Designing a minibinder for bacterial ribosomal protein uS3

The target is the bacterial small ribosomal subunit protein uS3: MGQKTNPIGFRIGINKDWYSRWFDDGKEMSKKLKEDTIIRRYLMERLKDGWVSRIEIERTSRKLRVIIFTARPGLVIGKGGDQVESLKAEIKKLIGWEEKEETEKSEKKGKTEKKDSFQLDVKEIKVPELDARLVAYQIARQIEKRVSYRRAMKRAVQNAIRFGAKGIKVKCSGRLGGAEIARSEWYKEGRTPLHTIDANIDYWTDTAFTTAGTVGVKVWIFKEGVE

The starting minibinder is: GEEMIIENLRIIGETDDGKQMLMQMMVNILRPAQDEEMAERYMERLERALNEDDFKEVHETFLEAIDDVQEKVKELEAEANQ

All structures and outcomes here are computed rather than measured, so every statement about binding is a prediction drawn from a modeled interface.

We begin with M21A/M25F/E44G, which is expected to reduce affinity. In the starting design, binder Met21 rests against target Arg40, Met25 nestles among target Trp18, Trp22 and Phe23, and Glu44 only grazes target Lys171. The variant cannot be placed on the target with confidence, so its contacts are unknown. A rigid ring may fit that aromatic cluster less well than flexible methionine, and glycine can weaken a helix. The starting design remains our reference.

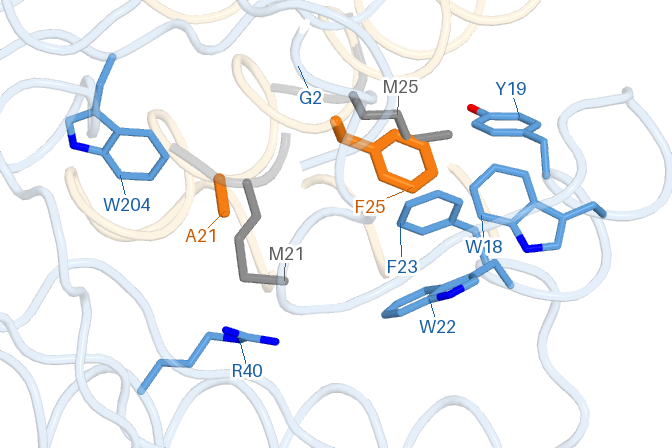
M25F and M21A near target Trp18, Trp22, Phe23 and Arg40, with old side chains in gray, new ones in orange and target residues in blue. These views use one predicted model apiece and draw its polar contacts as dashes; the text counts only contacts that most of the models share.

Next comes Q20N/Q34R/M43E, expected to enhance affinity greatly. In the binder's second helix, Gln20 lies against target Trp204 and hydrogen bonds to Thr205. The shorter Asn20 keeps both interactions and also bonds to the Thr205 backbone, while binder Asn28 gains a hydrogen bond to the backbone of target Ile201. Binder Arg34 makes only glancing contact, and Glu43 gives up methionine's packing on target Tyr203. A better polar fit is a plausible explanation, though no substitution is isolated. All three enter the reference.

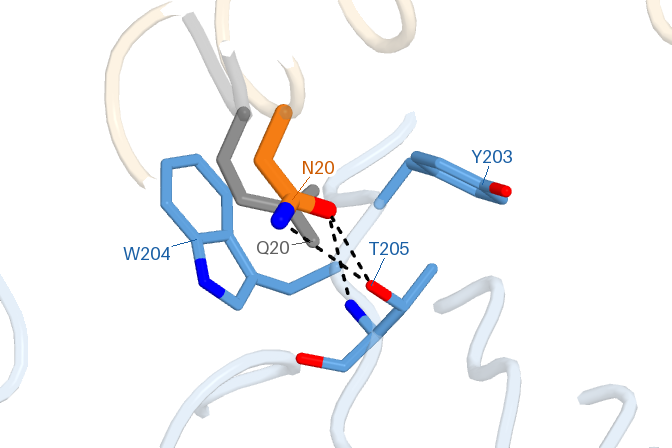
Q20N beside target Tyr203, Trp204 and Thr205.

N28D/F62Y ranks far lower. Binder Asn28 loses its bond to the backbone of target Ile201 on becoming aspartate, perhaps because a carboxylate cannot donate a hydrogen bond as an amide can. In the fourth helix, Tyr62 fails to keep phenylalanine's contact with target Tyr19. The whole binder also shifts, and its Ile5 leaves target Tyr19, Ser20 and Phe23.

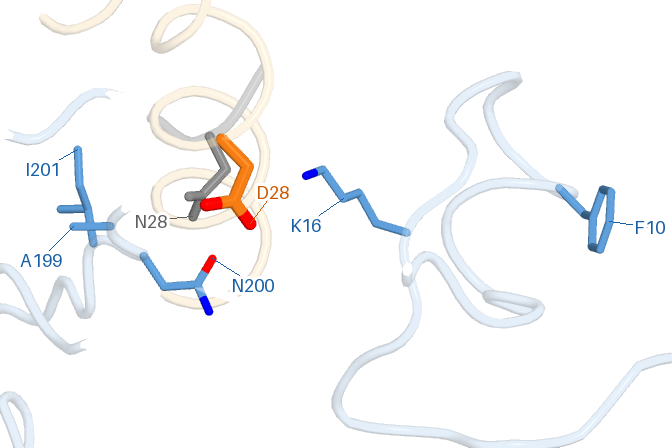
N28D with target Phe10, Asn200 and Ile201.

Q24K on its own is expected to help. Binder Gln24 lies on target Tyr203 and hydrogen bonds to its backbone. Lysine's long hydrocarbon stem keeps the packing, while its charged tip forms a salt bridge with target Asp202 in place of that bond. This pairing of charges probably explains the gain, and Lys24 joins the reference.

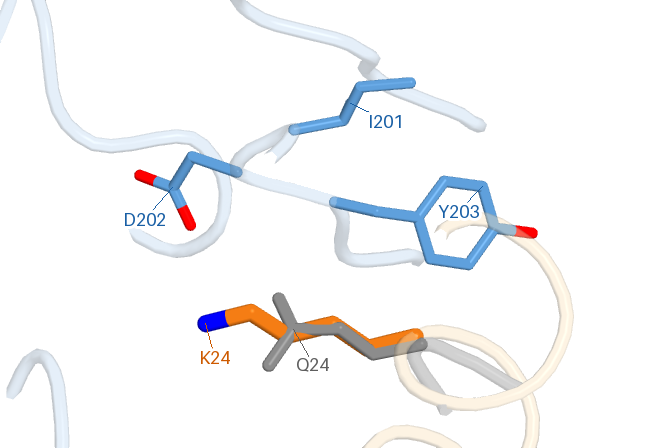
Q24K next to target Ile201, Asp202 and Tyr203.

With I11F/E36R/E43T, we get what is expected to be a much weaker binder. Ile11, in the binder's first helix, sits against target Ser30, Leu33 and Lys34, while Glu36 and Glu43 only brush target Lys188 and Trp220. The variant has no reliable modeled placement. Phenylalanine could crowd the target helix, and arginine could repel Lys188, but both ideas are conjecture.

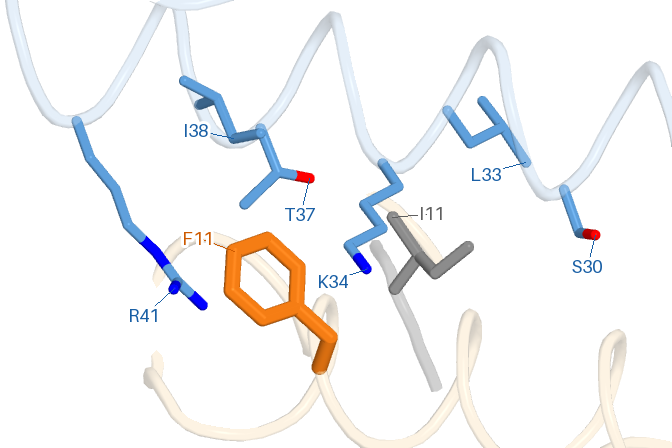
I11F beside target Ser30, Leu33, Lys34 and Thr37.

M4R/A33G is expected to leave affinity about the same. Binder Arg4 keeps methionine's contact with target Asp24, adds a salt bridge to it and reaches target Lys27. Binder position 33 makes no lasting contact as either alanine or glycine. The new bridge may be worth little, or glycine's cost to the helix may cancel it. The reference stays as it is.

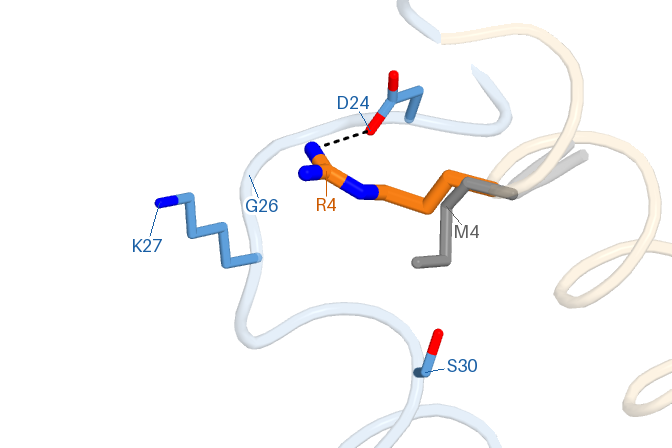
M4R near target Asp24 and Lys27.

Now take M21E/R31A, which is expected to enhance affinity. Binder Glu21 lies against target Trp204, as methionine does in the reference. Ala31 gives up arginine's hydrogen bonds to the backbone of target Thr196 and Ala199, and Lys24 loses its salt bridge, while binder Val27 gains contact with target Trp220. Removing a long side chain may let the helix settle better, but the contacts do not clearly explain the gain. Both substitutions are carried into the reference.

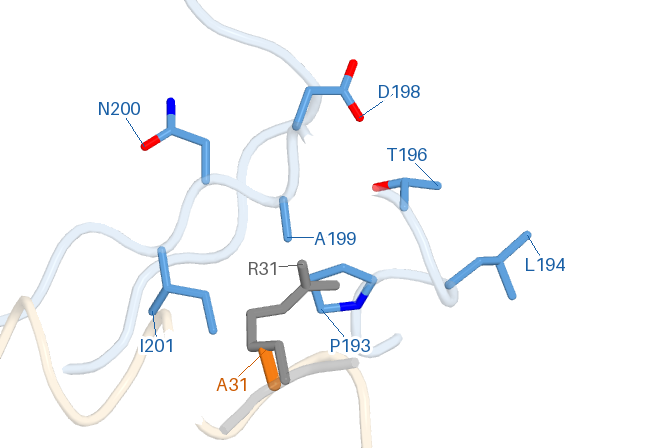
R31A facing target Thr196, Ala199 and Ile201.

M25L/V27T/D67L is expected to hurt badly. Where binder Met25 fits among target Trp18, Trp22 and Phe23, leucine only skims Trp18. Binder Val27 covers target Ile201, Tyr203 and Trp220, but threonine, similar in shape and more polar, keeps only Ile201. Binder Leu67 cannot form aspartate's salt bridge with target Lys16. Poorer packing on both sets of aromatic rings is a likely cause.

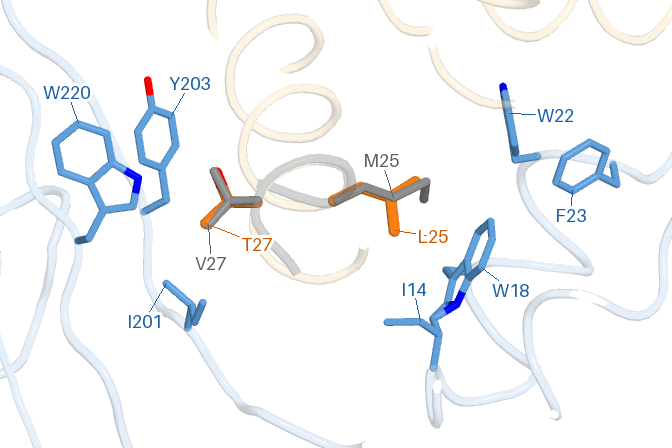
V27T and M25L with target Trp18, Trp22, Phe23, Ile201, Tyr203 and Trp220.

D67E/A80E ranks about level with the reference, which we keep. Binder Glu67 retains the negative charge but loses the salt bridge to target Lys16, and position 80 has no stable contact before or after. That bridge therefore seems dispensable, which points toward the packing losses as the trouble in the previous variant.

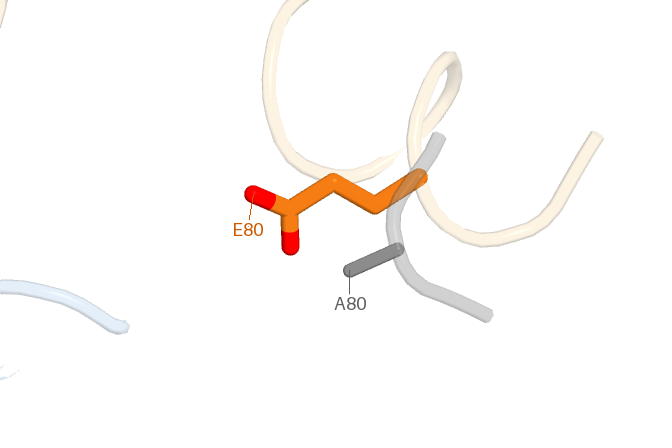
A80E, with no target residue close enough to be drawn.

For N20H/V73I/E77L, affinity is expected to fall sharply. Binder His20 preserves asparagine's hydrogen bonds to target Thr205 and its contact with Trp204. In the binder's fourth helix, however, Val73 touches target Ile8 and Ile12, and Glu77 touches Ile8, and neither replacement holds on. The cost could come from losing this patch or from accommodating histidine's larger ring.

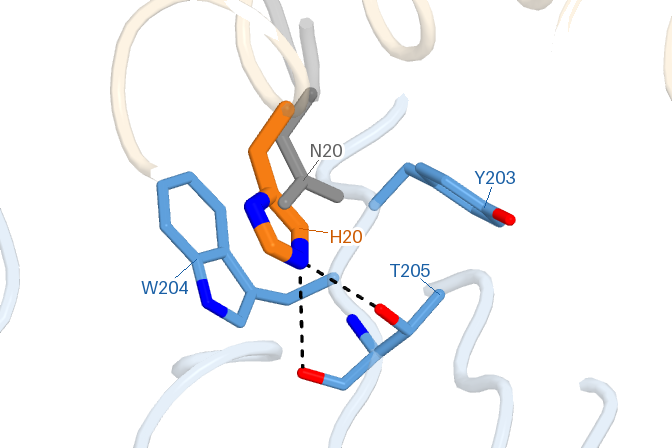
N20H alongside target Tyr203, Trp204 and Thr205.

I11Y/M25L is expected to be a weaker binder. Binder Tyr11 keeps target Lys34 but loses Ser30 and Leu33, and Leu25 reaches Trp18 without Trp22 or Phe23. Both replacements have plenty of nonpolar surface, so these sites seem to depend on shape as well as hydrophobicity.

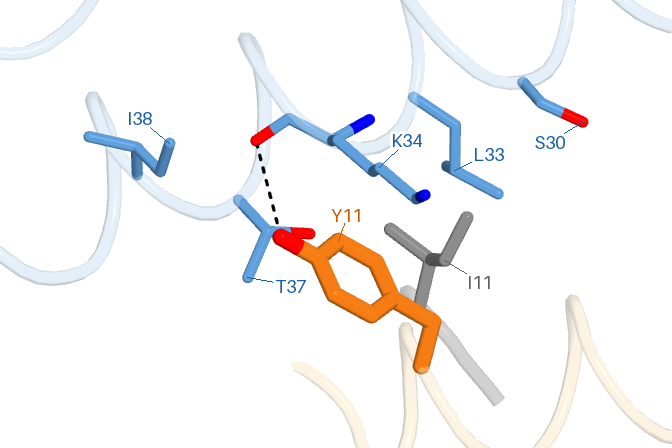
I11Y against target Ser30, Leu33 and Lys34.

We turn to D17W/E21L, which ranks lower. Binder Asp17 forms a salt bridge with target Arg133 and touches Trp204. Tryptophan keeps Trp204 and adds Arg40, but has no charge to offer Arg133. Binder Leu21 has only a faint contact with target Trp204. Although binder Lys24 regains its bridge to target Asp202, the acidic pair appears to suit this arginine-bearing surface better than the hydrophobic pair.

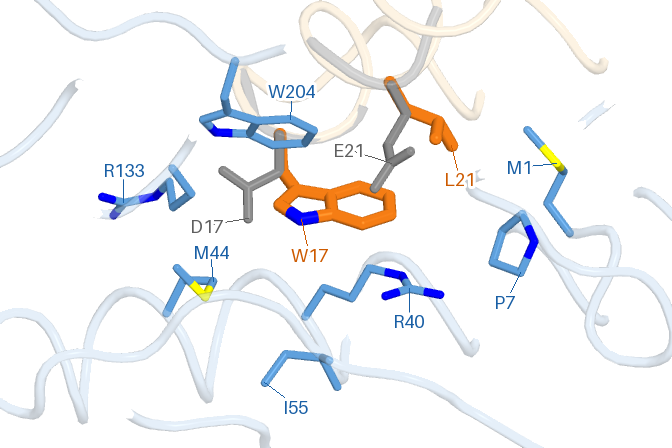
D17W and E21L near target Arg40, Arg133 and Trp204.

I11K/R34K/E43R is expected to reduce affinity considerably. Binder Lys11 hydrogen bonds to target Ser30 but abandons isoleucine's packing, and it brings a positive charge near target Lys34. In the binder's loop, Arg34 rests on target His195, whereas lysine merely skirts that region. Binder Arg43 gains contact with target Trp220, apparently too little to compensate.

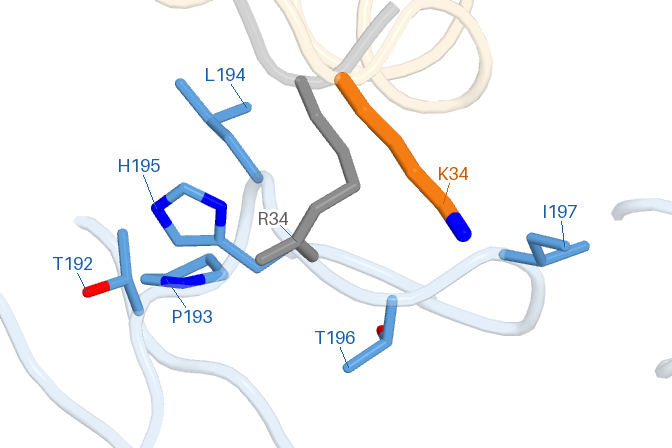
R34K beside target Leu194, His195, Thr196 and Ile197.

I11E/N20I also ranks far below the reference. Binder Glu11 makes no persistent contact, despite the nearby target Lys34, and binder Glu14 loses its salt bridge to target Arg41. Binder Ile20 lies against target Tyr203 and Trp204, but the hydrogen bonds to Thr205 vanish. We seem to have put charge where packing is needed, and a nonpolar group where hydrogen bonding is needed.

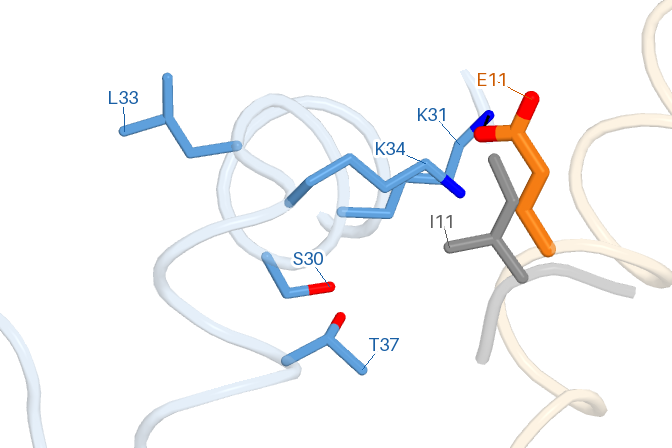
I11E near target Ser30, Leu33 and Lys34.

N20M alone is expected to hurt a great deal. Binder Met20 touches target Trp204 and Thr205 but makes none of asparagine's hydrogen bonds. Because this substitution is isolated, it is our clearest evidence that position 20 matters. Taken with glutamine, histidine and isoleucine, it suggests that the site favors a side chain that is both compact and polar.

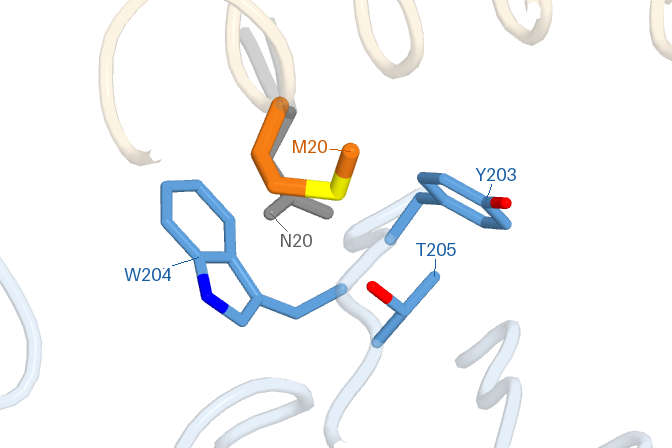
N20M with target Tyr203, Trp204 and Thr205.

E21G/A31R is expected to lower affinity. Binder Arg31 hydrogen bonds to the backbone of target Ile197 and Ala199, which alanine cannot do, while Gly21 nearly loses contact with target Trp204. The binder shifts, with its Ile5 leaving target Tyr19 and Ser20 and its Leu9 leaving Phe23. Glycine may loosen the helix, or arginine may change how it sits; either way, extra hydrogen bonds do not ensure a higher rank.

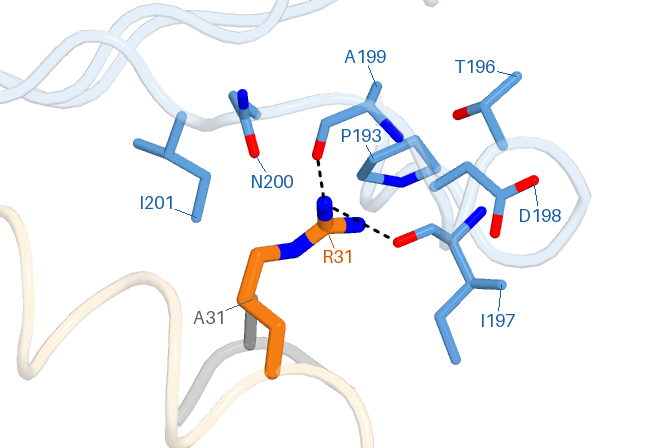
A31R facing target Ile197, Ala199 and Ile201.

E21L/N28D/E77R is expected to be a far weaker binder. Binder Leu21 leaves target Trp204 for Met1, Asp28 again loses the bond to the backbone of target Ile201, and Arg77 lets go of target Ile8. Binder Val27 also loses target Trp220. Both variants containing N28D fare poorly, consistent with a need for the amide, although each carries other substitutions.

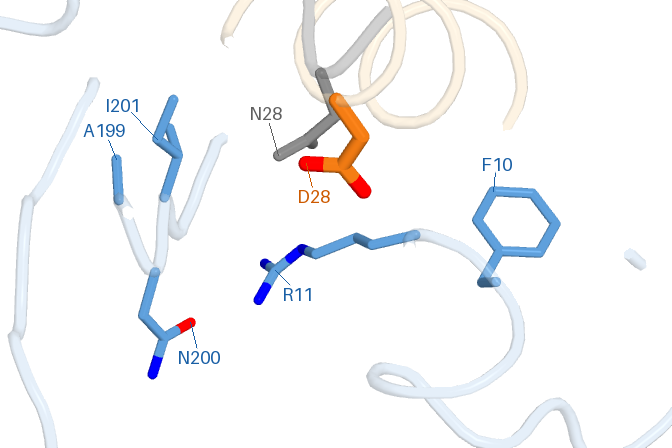
N28D near target Phe10, Arg11 and Ile201.

The best design overall carries Q20N/M21E/Q24K/R31A/Q34R/M43E. It ranks far higher than the starting design, and its interface is modeled with confidence.

Its sequence is: GEEMIIENLRIIGETDDGKNELMKMMVNILAPARDEEMAERYEERLERALNEDDFKEVHETFLEAIDDVQEKVKELEAEANQ

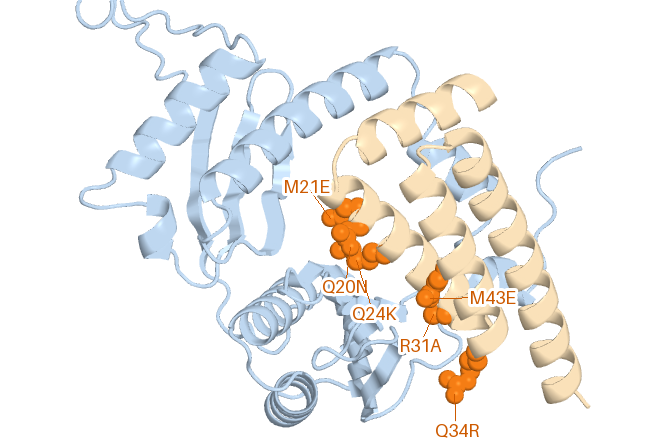
The final complex, with the target in pale blue, the binder in pale orange and side chains that differ from the start as orange spheres.

So what does uS3 want from a binder? The predictions favor a second helix that lies along the target strand from Ile201 to Thr205. There, the binder does best with short amides, Asn20 and Asn28, that can bond to the target backbone, and with nonpolar Val27 against the aromatic rings. Lys24 on target Tyr203 is favored over glutamine, though its salt bridge is absent from the final model. Acidic Asp17 and Glu21 suit the region around target Arg133 and Trp204, and a small alanine suffices at binder position 31.

The predictions also favor well-fitted hydrophobic side chains: flexible Met25 among target Trp18, Trp22 and Phe23, and Ile11 against target Leu33. Binder Ile5, Leu9 and Ile12 add packing on target Phe23, though they are never varied. In the fourth helix, the favored design keeps Phe62 on target Tyr19, and Val73 and Glu77 on target Ile8.

What the predictions disfavor is a nonpolar residue at binder position 20, aspartate at 28, a charge or an aromatic ring at 11, and leucine or phenylalanine at 25. Only the lessons at positions 20 and 24 rest on single substitutions, so the others are less certain. Salt bridges from positions 4 and 67 appear to matter little, and close packing and well-placed backbone hydrogen bonds look like the better priorities.